# Side-chain changes in a nanobody modelled against a Haloferax DUSAM domain

A largely helical protein surface poses a problem of both shape and charge. At the site considered here, on a DUSAM domain-containing protein from Haloferax, alanine, valine, leucine and tyrosine lay among arginine, glutamate and glutamine. A binder had to cover the nonpolar atoms while leaving the polar groups with partners or access to water. All structures and outcomes below were computed by structure prediction, and no binding was measured.

Target sequence, possibly one domain of the protein: MTDAVDLPVRVRDALTAAFGDAREAIRSGDTETARECTEKASRILQHKVPPSPLKEQLKHGLAAVERTVADEPLVASEYLRLMKQLLDE

Starting nanobody: QVQLQESGGGLVQAGGSLRLSCAASGRTSSLYFMGWFRQAPGKEREFVTAIIKDGSLTNYADSVKGRFTISRDNAKNTAYLQMNSLKPEDTAVYYCAGLSVSLSRSDSSKVYWGQGTQVTVSS

Numbering ran sequentially along each chain rather than by an antibody scheme. The nanobody initially met the target through its three variable loops (CDR1, CDR2 and CDR3) and part of its framework. Each candidate was made by changing the running best nanobody and was compared with it.

## 1. L99F

CDR3 residue Leu99 rested against target Ala64 and Tyr79. Replacing it with phenylalanine was predicted to weaken binding, and the starting design remained the running best. The candidate could not be placed reliably on the target. A rigid aromatic ring may have been too bulky for the space that leucine occupied.

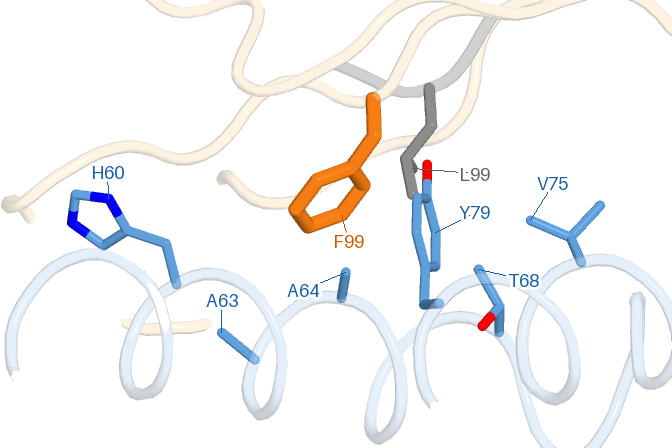
L99F near target Ala64, Val75 and Tyr79, with the old side chain in gray, the new one in orange and target residues in blue. In every panel, a dashed line is a polar contact in that particular model; only those that persist from model to model count as bonds in the text.

## 2. L103M + S108P

In CDR3, Leu103 lay against target His60, while Ser108 only grazed target Arg67. Together the changes were predicted to boost binding greatly, and the candidate became the running best. Met103 reached both His60 and Ala63 of the target, and Pro108 settled against Arg67. Methionine's longer, flexible chain and proline's restraint of the backbone could each have helped, but this comparison did not separate them.

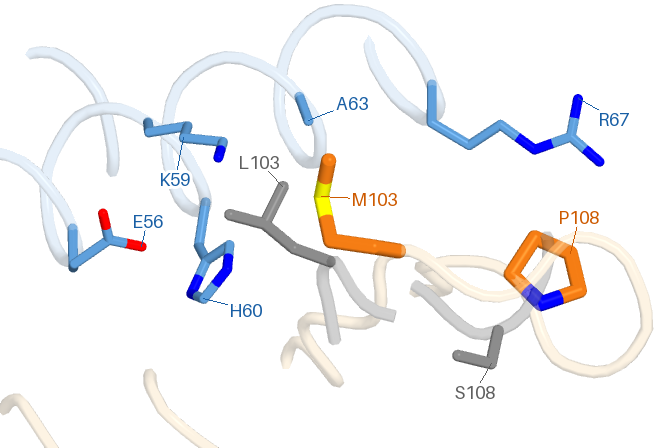
L103M + S108P with target His60, Ala63 and Arg67.

## 3. I52L

Ile52 of CDR2 contacted target Leu82. Its isomer leucine proved superior by the score and was carried forward. Leu52 touched target Tyr79 as well as Leu82, while the binder's Leu99 shifted from target Ala64 to Val75. Moving the branch point one carbon outward probably let the side chain cover more of this hydrophobic patch.

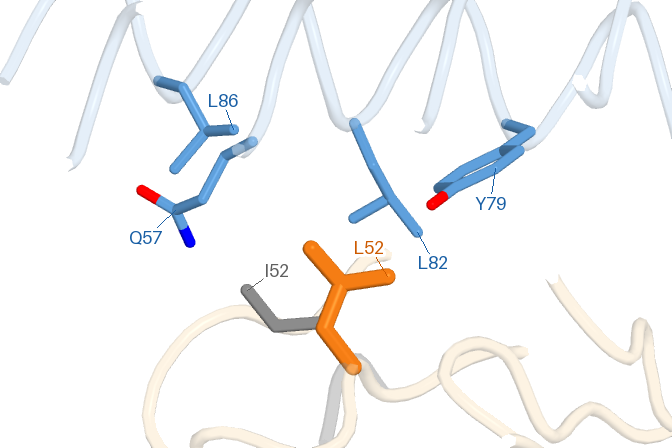
I52L with target Tyr79, Leu82 and Leu86.

## 4. P108A

Pro108 in CDR3 leaned on target Arg67. Alanine here was predicted to diminish binding, so proline stayed. Ala108 made no consistent contact. Binder Leu99 regained target Ala64, but Val101 left target Tyr79, and Asn59 lost a hydrogen bond to target Gln85. The proline ring may have supplied both a packing surface and a favorable loop shape.

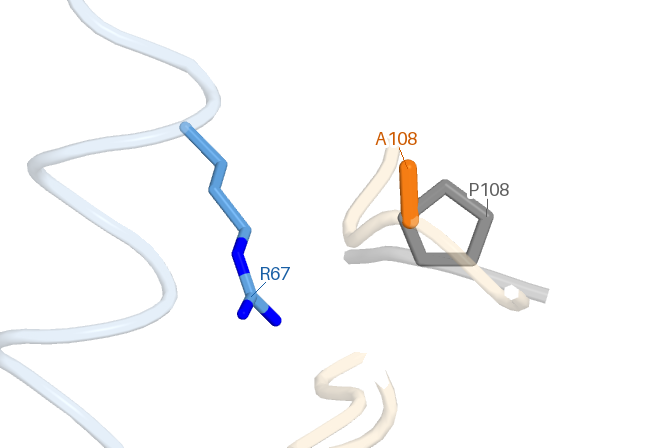
P108A beside target Arg67.

## 5. A50R + N59S

Within CDR2, Ala50 brushed target Leu82, and Asn59 contacted target Arg81 while hydrogen bonding to Gln85. This pair was far inferior by the score and was discarded. No dependable binding mode emerged. Arginine might have crowded the nonpolar surface, or serine might have been too short to replace asparagine.

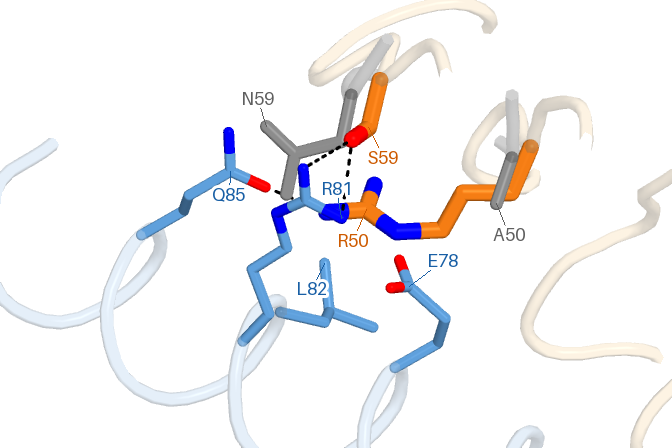
A50R + N59S near target Glu78, Arg81, Leu82 and Gln85.

## 6. S104T

The backbone of CDR3 residue Ser104 formed a hydrogen bond with target Arg67. Predicted binding weakened with threonine, which was not retained. Thr104 scarcely touched Arg67, and the backbone bond passed to binder Ser102. Binder Asp54 gained a hydrogen bond to target Gln57 and Leu99 reached target Ala64, but Pro108 and Val101 lost their packing on target Arg67 and Tyr79, respectively. Threonine's branching may have disturbed the loop conformation.

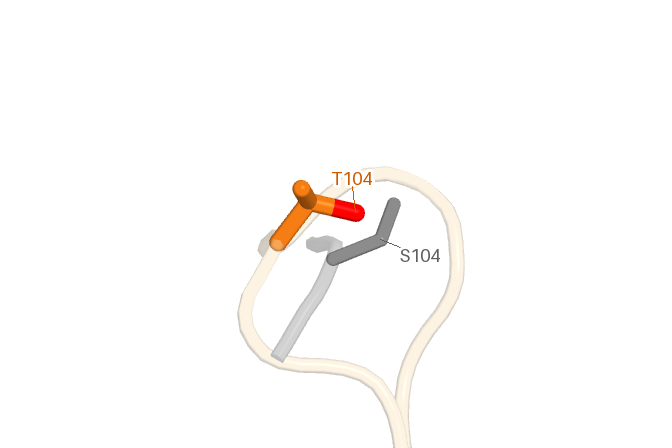
S104T, with no target residue close enough to be drawn.

## 7. T58P + S109L

Thr58 in CDR2 lightly touched target Leu82 and Gln85, and Ser109 in CDR3 sat against target Ala64. The changes were predicted to diminish binding sharply and were dropped. The model found no convincing arrangement of the complex. Proline removes a backbone hydrogen-bond donor and leucine needs more room than serine, so either could have been responsible.

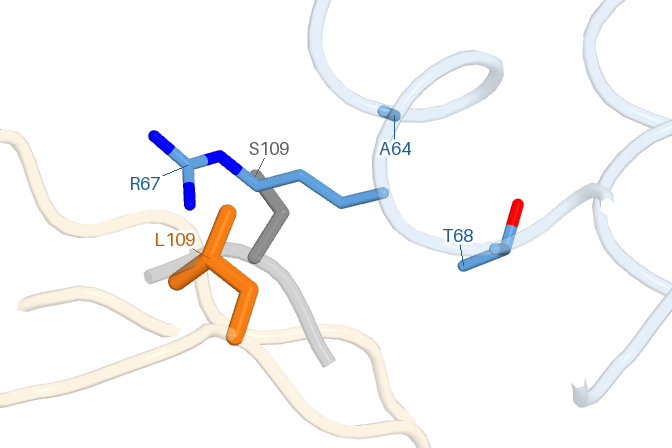
S109L, one change of the pair, with target Ala64, Arg67 and Thr68.

## 8. Y32N

Tyr32 of CDR1 had only marginal contact with target Tyr79. Asparagine was predicted to strengthen binding, making this candidate the running best. Asn32 was equally peripheral, but binder Phe37 gained contact with target Glu78, and Leu52 extended to target Leu86. The effect seemed indirect, as the contacts at position 32 did not explain it.

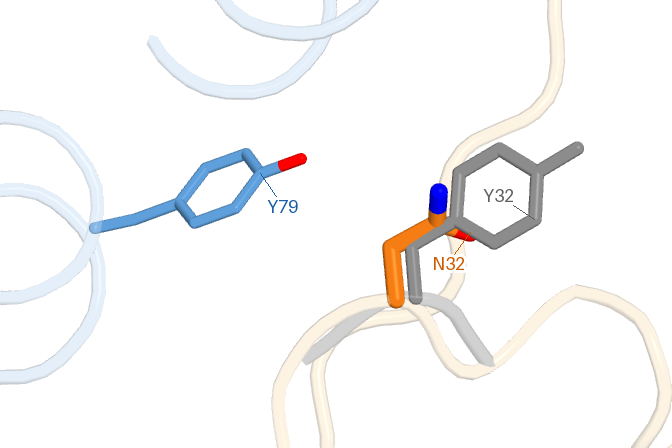
Y32N beside target Tyr79.

## 9. L52S + M103A

CDR2 residue Leu52 spanned target Tyr79, Leu82 and Leu86, and CDR3 residue Met103 covered target His60 and Ala63. Shortening both was predicted to weaken binding severely, and the running best stood. The candidate had no well-defined position on the target. Lost hydrophobic surface was the likely cause, although the share of each change was unresolved.

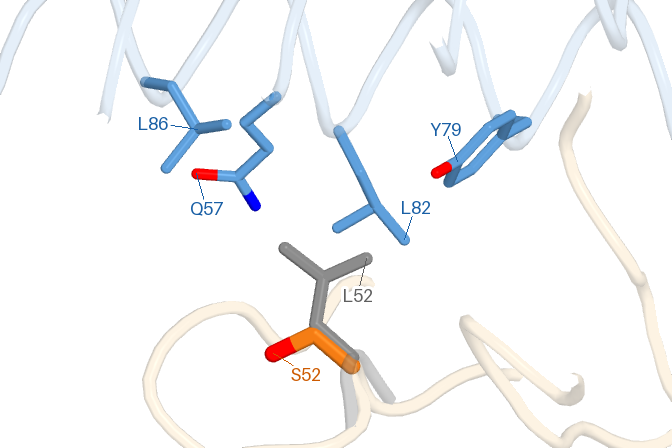
L52S, overlaid on the earlier design's pose, with target Tyr79, Leu82 and Leu86.

## 10. P108S

Pro108 of CDR3 still rested on target Arg67. Restoring the original serine gave a candidate far inferior by the score, so proline was kept. Ser108 hardly met Arg67. Binder Phe37 and Val101 lost contact with target Glu78 and Tyr79, respectively, although Asn59 reached target Leu82 and the Tyr60 backbone bonded to target Arg81. Since alanine had also fallen short, the ring itself appeared to matter, and it probably contributed to the gain in candidate 2.

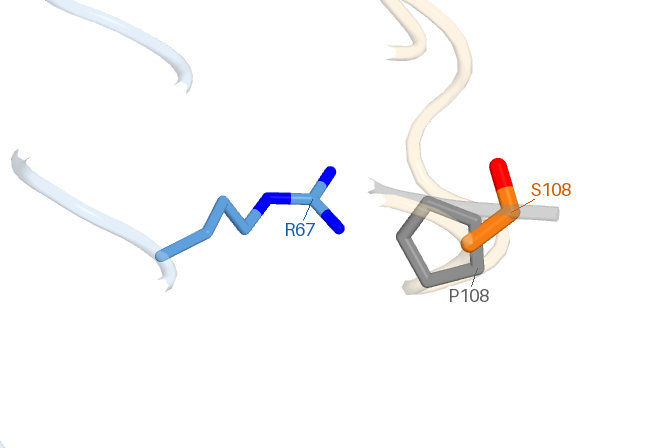
P108S beside target Arg67.

## 11. L57T + V111I

Leu57 in CDR2 contacted target Gln85 and Leu86, while Val111 in CDR3 contacted target Thr68, Glu72 and Val75. The pair was predicted to boost binding and entered the running best. Thr57 lay against target Leu82 and Leu86, and Ile111 kept Glu72 and Val75.

The backbones of binder Thr58 and Tyr60 gained hydrogen bonds to target Gln85 and Arg81, respectively. Binder Asn59 gave up its bond to Gln85 and gained contact with Leu82, while Phe33 and Phe37 left target Glu78. The smaller threonine may have let CDR2 sit closer to the helix, but neither change was isolated.

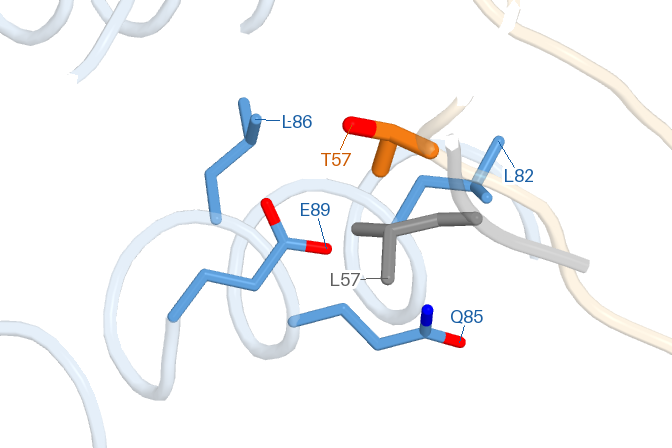
L57T, one change of the pair, with target Leu82, Gln85 and Leu86.

## 12. F33R + N59Q

Phe33 of CDR1 covered target Val75, Tyr79 and Leu82. Asn59 of CDR2 hydrogen bonded to target Glu78 and Arg81 and touched Leu82. By the score, the double change was markedly inferior, and it was rejected. Its placement on the target was uncertain. Arginine could have put a charge on a hydrophobic patch, and glutamine's extra carbon could have misaligned the hydrogen bonds.

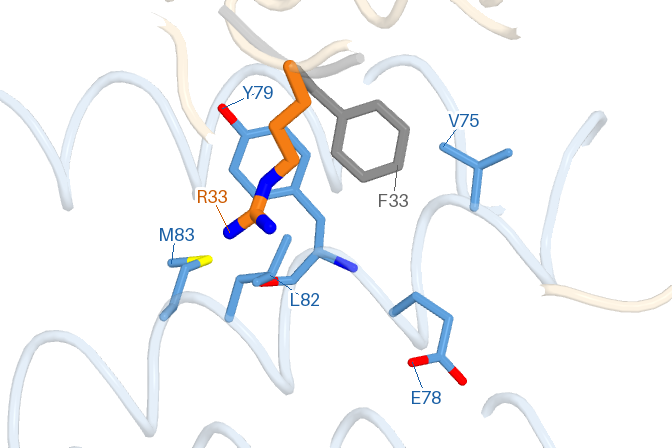
F33R, overlaid on the earlier design's pose, with target Val75, Glu78, Tyr79 and Leu82.

## 13. T57R

Thr57 in CDR2 sat against target Leu82 and Leu86. Arginine was predicted to diminish binding greatly and was not adopted. No reliable complex was obtained. Although target Glu89 lay nearby, a long, charged side chain probably suited the two leucines poorly.

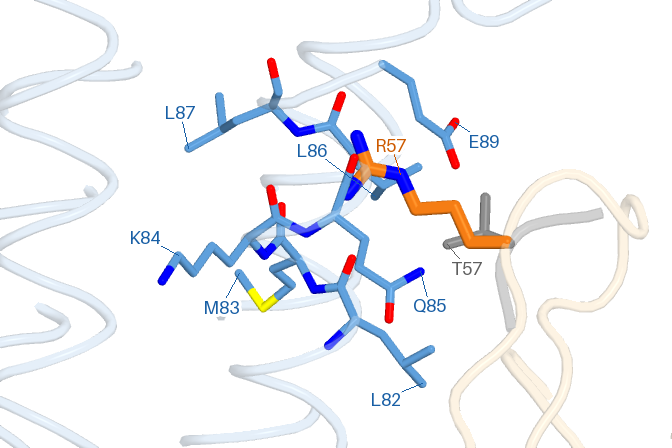
T57R, overlaid on the earlier design's pose, with target Leu82, Leu86 and Glu89.

## 14. L99R

CDR3 residue Leu99 now contacted target Ala64. With arginine in its place, binding was predicted to weaken substantially, leaving the running best unchanged. The model could not settle on a binding mode. Taken with L99F, this suggested a confined, nonpolar space that accepted neither extra bulk nor a long, charged chain.

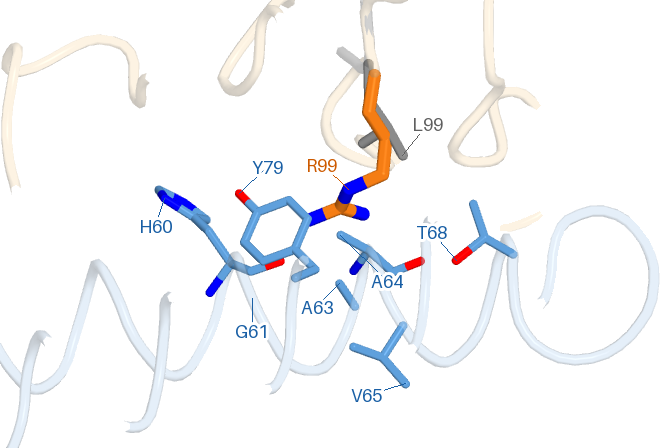
L99R, overlaid on the earlier design's pose, with target His60, Ala64 and Tyr79.

## 15. L52I + T57L

In CDR2, Leu52 and Thr57 both touched target Leu82 and Leu86, and Leu52 also reached Tyr79. Returning both to their starting identities was far inferior by the score, and neither change was kept. Ile52 only skimmed Leu82, whereas Leu57 held both target leucines. Binder Asn59 lost its hydrogen bond to target Arg81, and Leu99 gained target Tyr79. The reduced reach at position 52 agreed with candidate 3, though Leu57 may also have contributed.

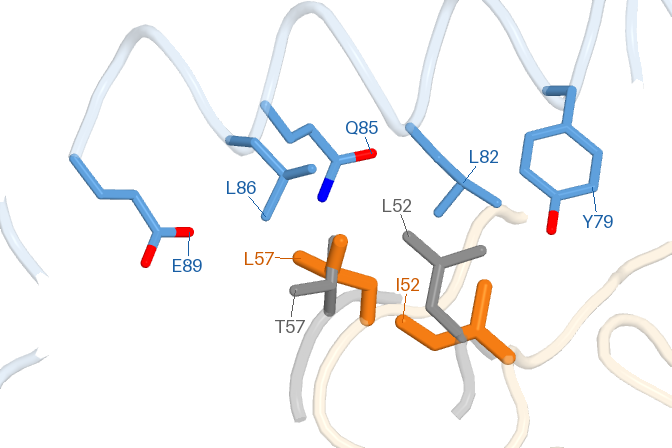
L52I + T57L with target Tyr79, Leu82, Gln85 and Leu86.

## 16. L52S

Leu52 of CDR2 bridged target Tyr79, Leu82 and Leu86. Serine alone was predicted to weaken binding drastically, so leucine remained. The candidate lacked a credible docked structure. A small hydroxyl side chain presumably left the patch uncovered, which could account for candidate 9 without any effect of M103A.

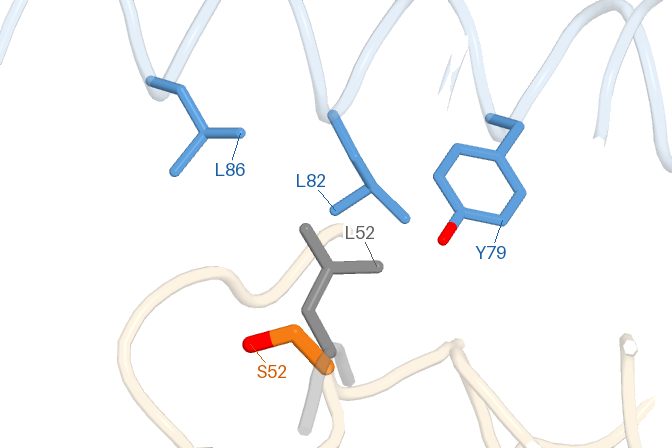
L52S, overlaid on the earlier design's pose, with target Tyr79, Leu82 and Leu86.

## 17. L99S + I111L

In CDR3, Leu99 met target Ala64, and Ile111 met target Glu72 and Val75. A large drop in binding was predicted for the pair, which was set aside. The complex could not be modelled with confidence. Serine may have left a gap at position 99, but a poorer fit of leucine at position 111 could not be excluded.

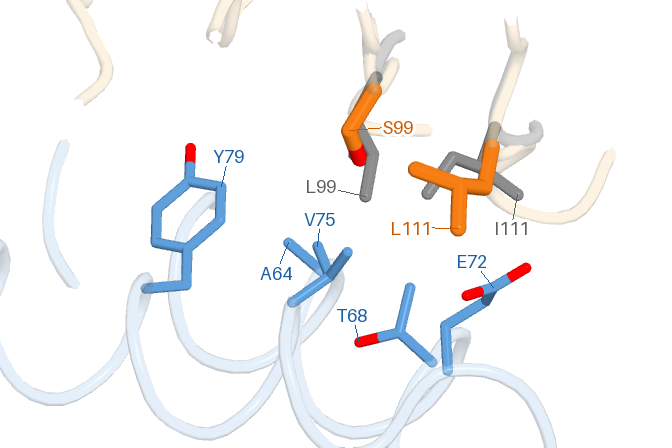
L99S + I111L, overlaid on the earlier design's pose, with target Ala64, Glu72, Val75 and Tyr79.

## The resulting design

Candidate 11 was the best overall, combining Y32N + I52L + L57T + L103M + S108P + V111I. It was far superior to the start by the score, and its interface was modelled with confidence.

Final nanobody: QVQLQESGGGLVQAGGSLRLSCAASGRTSSLNFMGWFRQAPGKEREFVTAILKDGSTTNYADSVKGRFTISRDNAKNTAYLQMNSLKPEDTAVYYCAGLSVSMSRSDPSKIYWGQGTQVTVSS

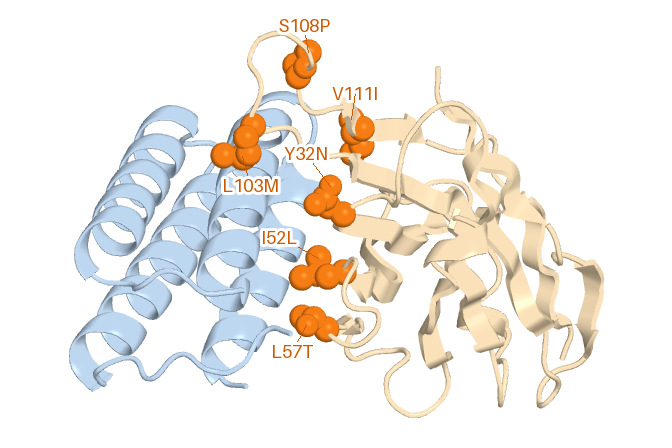
The whole final complex, with the target in pale blue, the binder in pale orange and side chains that differ from the start as orange spheres.

## What the predictions favored at this site

The predictions favored closely fitted hydrophobic cover over target Val75, Tyr79, Leu82 and Leu86. Binder Phe33, Leu52 and the compact Thr57 supplied it, with leucine clearly preferred to isoleucine or serine at position 52. Binder Phe37, Ile111 and Trp113 continued the cover around target Val75. Target His60 and Ala64 were met by the nonpolar Leu99, Val101 and Met103, and leucine outperformed every alternative tried at position 99.

Polar target residues found hydrogen-bond partners in the final model. Binder Asn59 engaged Glu78 and Arg81, Asp54 engaged Gln57, and Trp113 engaged Glu72. The backbones of binder Thr58, Tyr60 and Ser109 bonded to target Gln85, Arg81 and Arg67, respectively. In CDR3, serine was favored over threonine at position 104, and proline over alanine or serine at position 108. Pro108 was not among the final packing contacts, so its value may have lain in shaping the loop.

The predictions disfavored arginine at binder positions 57 and 99, an aromatic ring at 99 and a small polar residue at 52. Arginine at 33 or 50, proline at 58, leucine at 109 or 111 and replacements for Asn59 appeared only in unsuccessful pairs, so they warranted caution without being individually ruled out.